Engineer: The target is a response regulator from Alphaproteobacteria: MTSALDRSLRILVAEDDAMIAFDVIDALAEFGCTASGPAATVKAALNKAEDPADQIDGALLDLDLRGERSYPVATALIRRNIPFAFTSGYGADAIEAAFRAYPCLLKPINRSDLLTVLRGFQTPADGADALNGLLCRKPDHTRGPEG

The starting antibody Fv is: VH: DVQLQESGPSLVKPSQTLSLTCSVTGDRIILFIWSWIRKFPGNRLEYMGYVMLLDETAYNPSLKSRISITRDTSKNQYYLDLNSVTTEDTATYYCANPLRNYWGQGTLVTVSA VL: DIVLTQSPATLSVTPGNSVSLSCRASQSVKGYLHWYQQKSHESPRLLIKYVSRRDSGIPSRFRGRGRGTRFRLSINSVETEDFGMYFCQQTFSSHQTFGGGTKLEIK

Predicted complex (target, then binder):
């Protein structure tokens, strides 16, 4: 298995669909990464995100975990300086405005886009522009954000 | 290559408000948690507080009545206001994200008449 | 407030020898304990986060250990570049605190 990253990353996978979670974990393994989780609920994901013994380098957060928004998990990760991206079946318009600055991967997750996100987790400053171009982007030319 | 730079006065009179700006380049501040930390003469560090997503703040209780930390994500800056300063507030002030090892160079602020 | 007590206040060492710095918390900080170095005229530098995880680029001679309320930073075979101040920090509480520091100086 060929690693496309500088080092192995440990990635929290918060996803309530078991088949999607295993596909993501398989994709992570193809890039030489390991998974924390999968966590199917906000509570389970928070437990992982707040455990200092679980040395998480980044996270992939389904926007919705069994009917509950994953925003509390994102907030905990921000407080701990752990980078993350959302995953979503339905574009960025479902994401609250305060959270739209974070990267988002549209499901089914493209391996190339996943690699872009993982590279950003290694070096967030170097990857910022590429991450802003991922699917689930902010609304653009059709409505433009108001100042 | 993330860089933080403090700016503001180096001399403030007692009872005035100390106002500092942290300018951040190389990453967007909306994405992270941002702190103010100061070092007193004698090498003691004090955590002052943070601001993060949704303008959530937490402040050192000894400063809570005098401190405000705010941000302007459109300018990629965040700010410290410390009211009613005394000579005991003389310190080197750092803007930082310590757990990402992001630190400004520090700015010495002297409070004296 | 969670008080972090660092000892000794000053530690004199000949380069090549090993040292151990202590940080004691007034209550459990559950592994939310970090170590920083600050040399003269420099900003602080993160060494170790979450008790034992070295930050990127930190030499393996720096090692952290501990749990609960008692933590140590070890420096094996101290080099001349290691002299300066060392601080522990807890982030278990939103009221984060630093220890008073240990000065590592040449003997």
């Amino acid at each position: 298995m060929t690693s496309a990253l500088d080092r192995s990353l440990r990635i929290l996978v918060a996803e309530d669909d078991a088949m999607i979670a295993f596909d993501v974990i398989d994709a992570l393994a193809e890039f030489g990464c390991t998974a924390s989780g999968p966590a199917a609920t906000v509570k389970a994901a928070l437990n992982k995100a707040e455990d200092p013994a679980d040395q998480i380098d980044g996270a992939l957060l389904d926007l919705d975990l069994r009917g509950e928004r994953s925003y509390p998990v994102a907030t905990a990760l921000i407080r701990r300086n752990i980078p993350f991206a959302f995953t979503s079946g339905y574009g960025a318009d479902a994401i609250e405005a305060a959270f739209r600055a974070y990267p988002c991967l549209l499901k089914p997750i493209n391996r190339s886009d996943l690699l872009t996100v993982l590279r950003g987790f290694q070096t967030p400053a170097d990857g910022a522009d590429a991450l802003n171009g991922l699917l689930c982007r902010k609304p653009d030319h059709t409505r433009g954000p108001e100042g | 290559d993330v860089q933080l730079q403090e700016s503001g006065p180096s001399l403030v009179k007692p009872s005035q408000t100390l106002s500092l700006t942290c300018s951040v380049t190389g990453d967007r501040i909306i994405l992270f948690i941002w702190s103010w930390i100061r070092k007193f003469p004698g090498n003691r560090l004090e955590y002052m507080g943070y601001v993060m997503l949704l303008d959530e703040t937490a402040y050192n209780p000894s400063l809570k009545s005098r401190i405000s930390i705010t941000r302007d994500t459109s300018k990629n800056q965040y700010y410290l206001d410390l009211n009613s300063v005394t000579t005991e507030d003389t310190a080197t002030y750092y803007c930082a994200n310590p757990l990402r090892n992001y630190w400004g160079q520090g700015t010495l602020v002297t409070v004296s008449a | 407030d969670i008080v972090l007590t660092q000892s000794p206040a000053t530690l004199s060492v000949t380069p090549g020898n090993s040292v151990s710095l202590s940080c004691r918390a007034s209550q459990s900080v559950k592994g939310y304990l970090h170590w920083y170095q600050q040399k003269s005229h420099e900003s602080p530098r993160l060494l170790i986060k979450y008790v034992s995880r070295r930050d990127s680029g930190i030499p393996s001679r720096f090692r952290g250990r501990g749990r609960g309320t008692r933590f140590r930073l070890s420096i094996n075979s101290v080099e001349t570049e290691d002299f300066g101040m060392y601080f522990c920090q807890q982030t278990f509480s939103s009221h984060q605190t630093f220890g008073g520091g240990t000065k590592l100086e040449i003997k």

Where do they meet?

Analyst: H: and L: mark the antibody's heavy and light chains, unprefixed residues are the target's, and numbering is sequential along each chain. The heavy loops cover helical I78 and R79 and loop residues N81 and A98 to Y102, while the light chain lies near P52 and D57. All structures and binding outcomes here are predictions from modeled interfaces, not measurements.

Engineer: What does H:Y50W do to the starting design?

Analyst: It is computed to be unfavorable. In CDR-H2, tyrosine and tryptophan both only graze R79, so the larger ring gains nothing, though the contacts don't explain the loss.

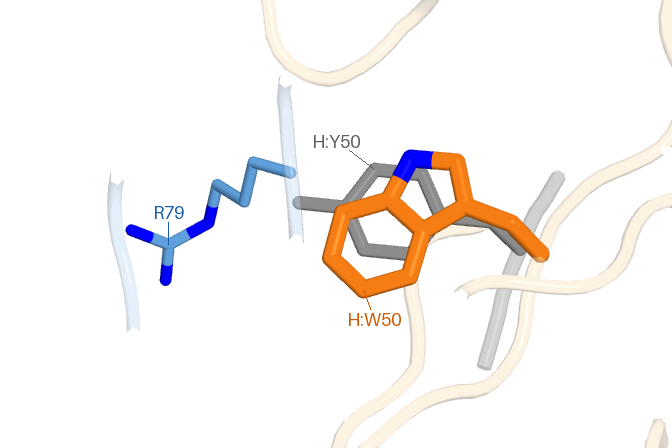
H:Y50W beside target R79, with old side chains gray, new ones orange and target residues blue. The close-ups each come from a single predicted structure, whose polar contacts are dashed; the discussion ignores those that don't recur across predictions.

Engineer: And H:R28T/H:I33L, in CDR-H1?

Analyst: That pair is computed to be strongly unfavorable, with no reliable pose. H:R28 originally hydrogen-bonds to N132 and the A101 backbone, while H:I33 brushes I78, R79 and N81. Threonine may lack arginine's reach, but neither edit is isolated.

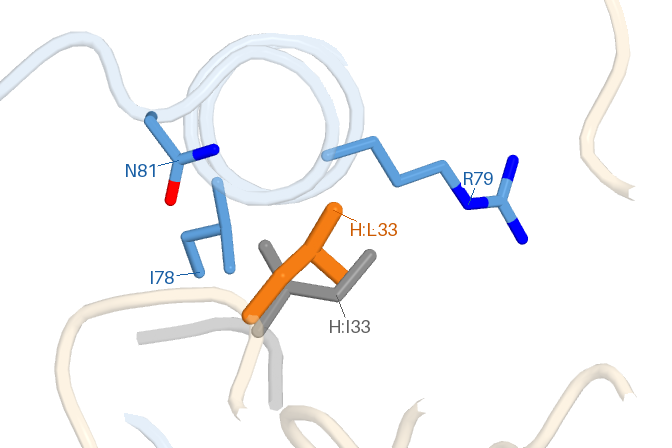
H:I33L with target I78, R79 and N81.

Engineer: What about H:M52L?

Analyst: It too is computed to be strongly unfavorable, and its placement is uncertain. Methionine in CDR-H2 rests against I78 and R79. Its flexible, unbranched chain may fit that helix in a way branched leucine cannot.

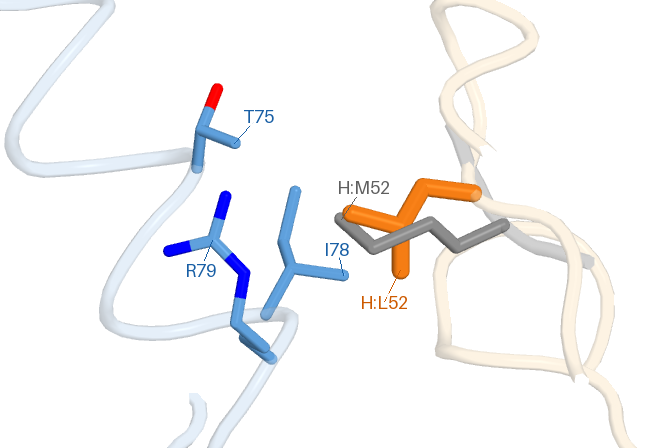
H:M52L with target T75, I78 and R79.

Engineer: How does H:N97D/L:Y50F fare?

Analyst: This candidate is computed to be very unfavorable, without a dependable pose. H:N97 in CDR-H3 hydrogen-bonds to N81, and L:Y50 in CDR-L2 leans on P52. Aspartate trades a hydrogen-bond donor for a charge and phenylalanine drops a hydroxyl; either could matter.

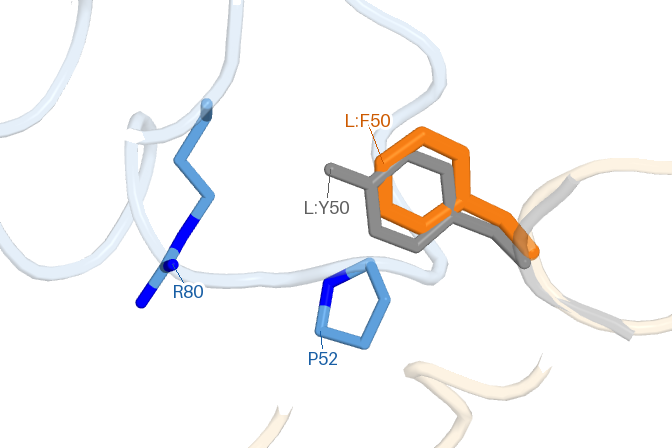
L:Y50F laid onto the earlier pose, with target P52 and R80.

Engineer: And L:K30F/L:G31L, in CDR-L1?

Analyst: Together they are computed to be strongly unfavorable, again leaving the pose unresolved. Both original residues only skim P52. Added bulk, or losing glycine's backbone freedom, might disturb the loop.

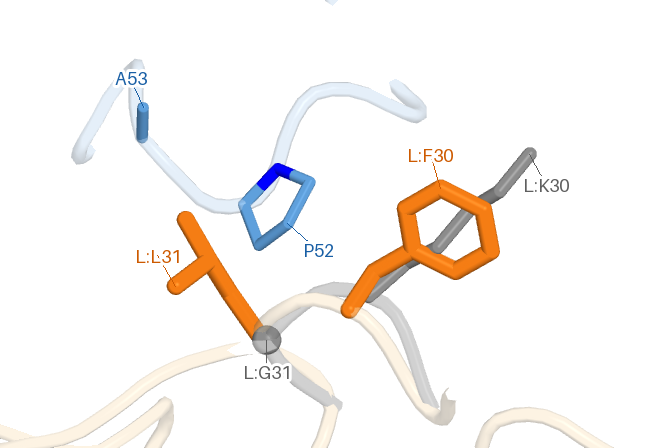
L:K30F/L:G31L laid onto the earlier pose, with target P52 and A53.

Engineer: What happens with H:L31R?

Analyst: It is computed to be favorable and becomes the best design so far. Leucine in CDR-H1 lies against A101 and Y102, its backbone bonding to Y102. Arginine instead hydrogen-bonds to the backbone of helical G120, which suits a long donor. H:I30 gains packing on Y102, and H:F32 on N81 and P83, apparently outweighing hydrogen bonds lost by H:R28 and H:R100.

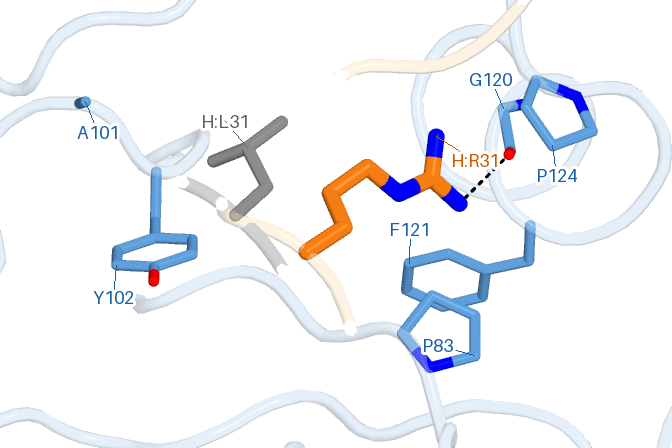
H:L31R with target A101, Y102, G120 and neighbors.

Engineer: From there, what does H:R31Y do?

Analyst: Tyrosine is computed to be unfavorable. It nestles against Y102, and H:R28 regains its bond to N132, but the G120 bond and H:I30's packing on Y102 disappear. The ring seems a poor trade for arginine's reach.

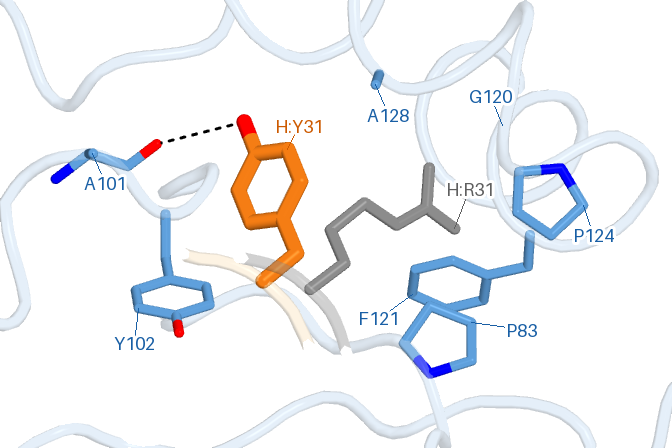
H:R31Y with target Y102, G120 and neighbors.

Engineer: And H:R31F/H:N97S?

Analyst: The combination is computed to be unfavorable. Phenylalanine contacts A101 and Y102 but cannot bond to G120, and the shorter serine loses asparagine's bond to N81. H:R100's bond to the N81 backbone also goes. New packing elsewhere, on I78 and R80, apparently cannot compensate.

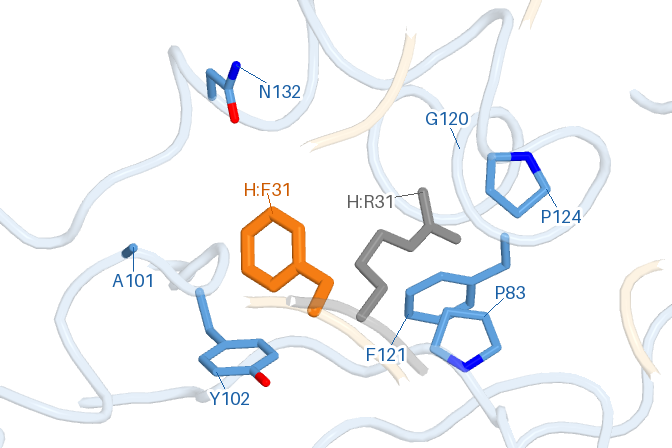
H:R31F with target A101, Y102, G120 and neighbors.

Engineer: What about H:I30E, in CDR-H1?

Analyst: Glutamate is computed to be strongly unfavorable. The backbone bond to Y102 survives, but isoleucine's packing on A101 and Y102 vanishes, along with neighboring contacts to G120, P124 and N81. This nonpolar patch probably suits a charge poorly.

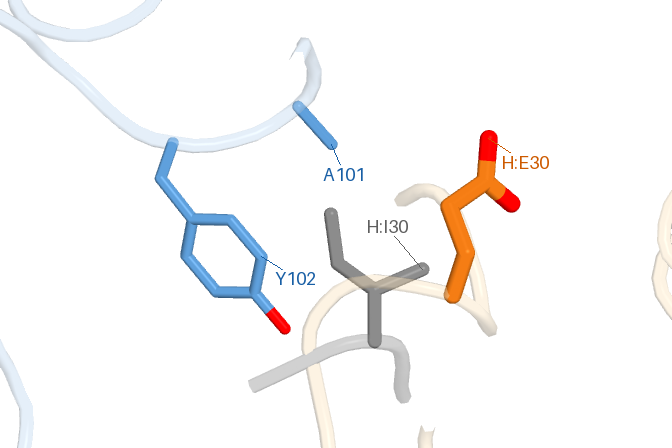
H:I30E with target A101 and Y102.

Engineer: How about H:I33M/H:L99R?

Analyst: That is computed to be neutral, so it is not kept. Methionine retains the backbone bond to N81 and adds packing on R79. In CDR-H3, arginine swaps leucine's faint touch on N81 for a bond to the R79 backbone. The contacts don't explain the lack of gain.

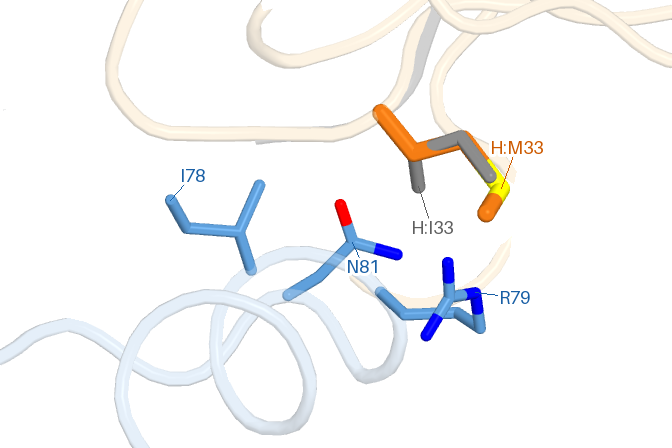
H:I33M with target I78, R79 and N81.

Engineer: And H:R100L, also in CDR-H3?

Analyst: The swap is computed to make little difference and is set aside. Leucine still sits against N81 but loses arginine's bond to its backbone, which suggests that bond is dispensable.

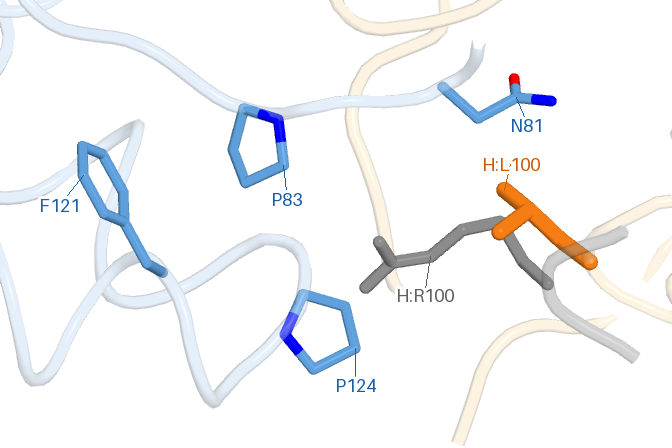
H:R100L with target N81, P83, F121 and P124.

Engineer: What does H:I33Y/H:R100S give?

Analyst: A change computed to be strongly unfavorable, with no trustworthy pose. Both original residues hydrogen-bond with N81. Tyrosine may crowd the site, or serine may be too small to provide the packing that arginine and leucine share.

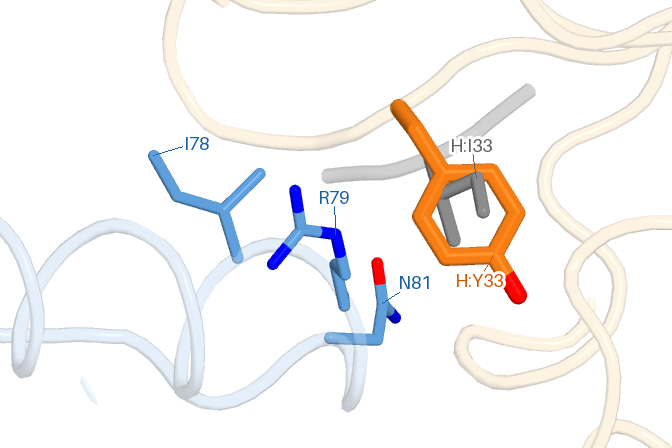
H:I33Y with target I78, R79 and N81.

Engineer: And H:L99M/L:Y32F/L:F92K?

Analyst: This set is computed to be favorable and is carried forward. Methionine settles against N81, which leucine only grazes. In CDR-L1, phenylalanine gives up tyrosine's bond to the E50 backbone, keeps P52 and adds packing on R80. Neither residue at L:92, in CDR-L3, makes steady target contact. Closer packing may help, but no single edit can take the credit.

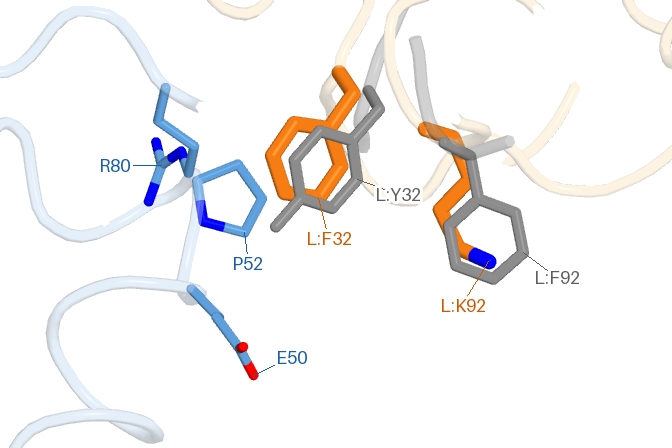
L:Y32F/L:F92K with target E50, P52 and R80.

Engineer: What about H:E56D/H:M99T/L:F32R?

Analyst: These are computed to be very unfavorable. Aspartate in CDR-H2 keeps glutamate's salt bridge to R79. Threonine exchanges packing on N81 for a hydrogen bond, and arginine abandons P52 and R80 for a bond to the E50 backbone. The polar contacts seem not to repay the lost packing.

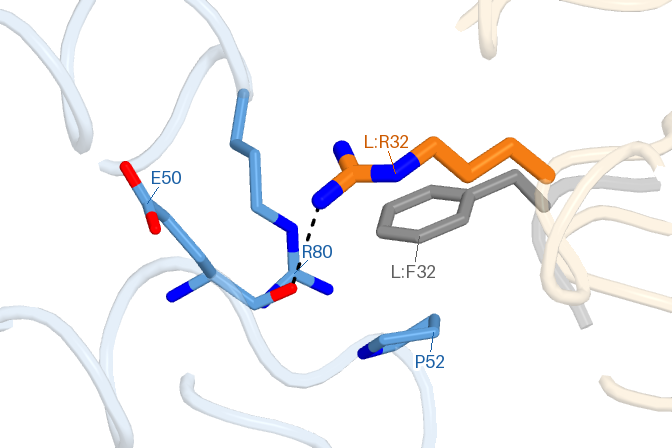
L:F32R with target E50, P52 and R80.

Engineer: And H:R28E/H:F32K/L:F32Y?

Analyst: Overall they are computed to be neutral, leaving the best design so far unchanged. Glutamate loses H:R28's faint contacts with A101 and N132. Lysine leaves N81, I82 and P83 to bond with the P124 backbone, and tyrosine trades R80 for E50. H:R31 shifts from G120 to A101 and Y102, while H:I30 loses Y102. Gains and losses may cancel.

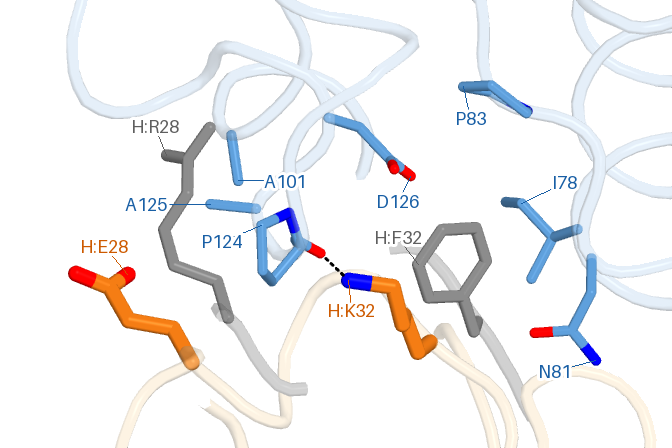
H:R28E/H:F32K with target N81, P83, A101, P124 and neighbors.

Engineer: How does H:I33Q/H:L53V come out?

Analyst: The pair is computed to be favorable and is kept. Glutamine preserves the backbone bond to N81 and replaces packing on R79 with a hydrogen bond to its backbone, a natural role for an amide. In CDR-H2, the smaller valine still contacts I78, F99 and Y102. H:M52 gains T75, while H:L54 loses A98. Either edit could drive the gain.

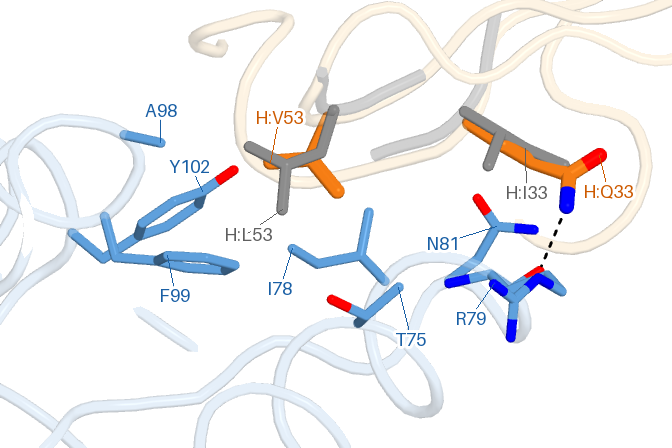
H:I33Q/H:L53V with target I78, R79, N81, F99, Y102 and neighbors.

Engineer: Which design is best overall?

Analyst: That last one, carrying H:L31R/H:I33Q/H:L53V/H:L99M/L:Y32F/L:F92K. It is computed to be far more favorable than the start, with a confidently modeled interface: VH: DVQLQESGPSLVKPSQTLSLTCSVTGDRIIRFQWSWIRKFPGNRLEYMGYVMVLDETAYNPSLKSRISITRDTSKNQYYLDLNSVTTEDTATYYCANPMRNYWGQGTLVTVSA VL: DIVLTQSPATLSVTPGNSVSLSCRASQSVKGFLHWYQQKSHESPRLLIKYVSRRDSGIPSRFRGRGRGTRFRLSINSVETEDFGMYFCQQTKSSHQTFGGGTKLEIK

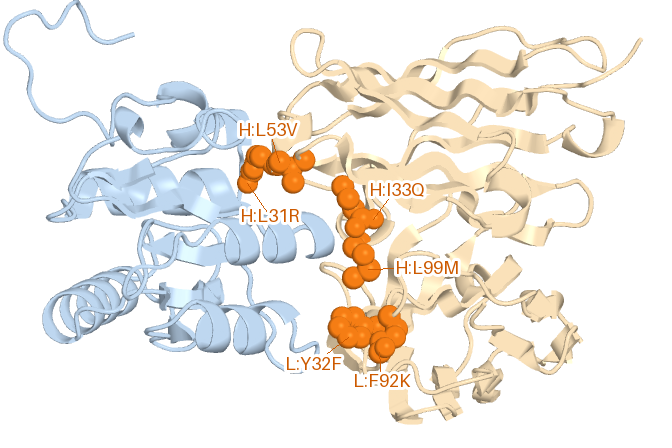
The final complex, with the target pale blue, the binder pale orange and changed side chains as orange spheres.

Engineer: What does this target want from a binder?

Analyst: The predictions favor nonpolar packing bordered by well-placed polar contacts. That means isoleucine at H:30 against A101 and Y102, methionine at H:52 along T75, I78 and R79, and a compact hydrophobe at H:53 near F99. Arginine is preferred at H:31, where the final model has it bonding to G120 and forming a salt bridge with D129.

Less directly, they support amides at H:33 and H:97 for R79 and N81, an acid at H:56 facing R79, enough bulk at H:100 to cover N81, and aromatics at L:32 and L:50 around P52.

They argue against glutamate at H:30, leucine at H:52, tryptophan at H:50 and aromatics at H:31. Bulky residues at L:30 and L:31 are also disfavored, at least together.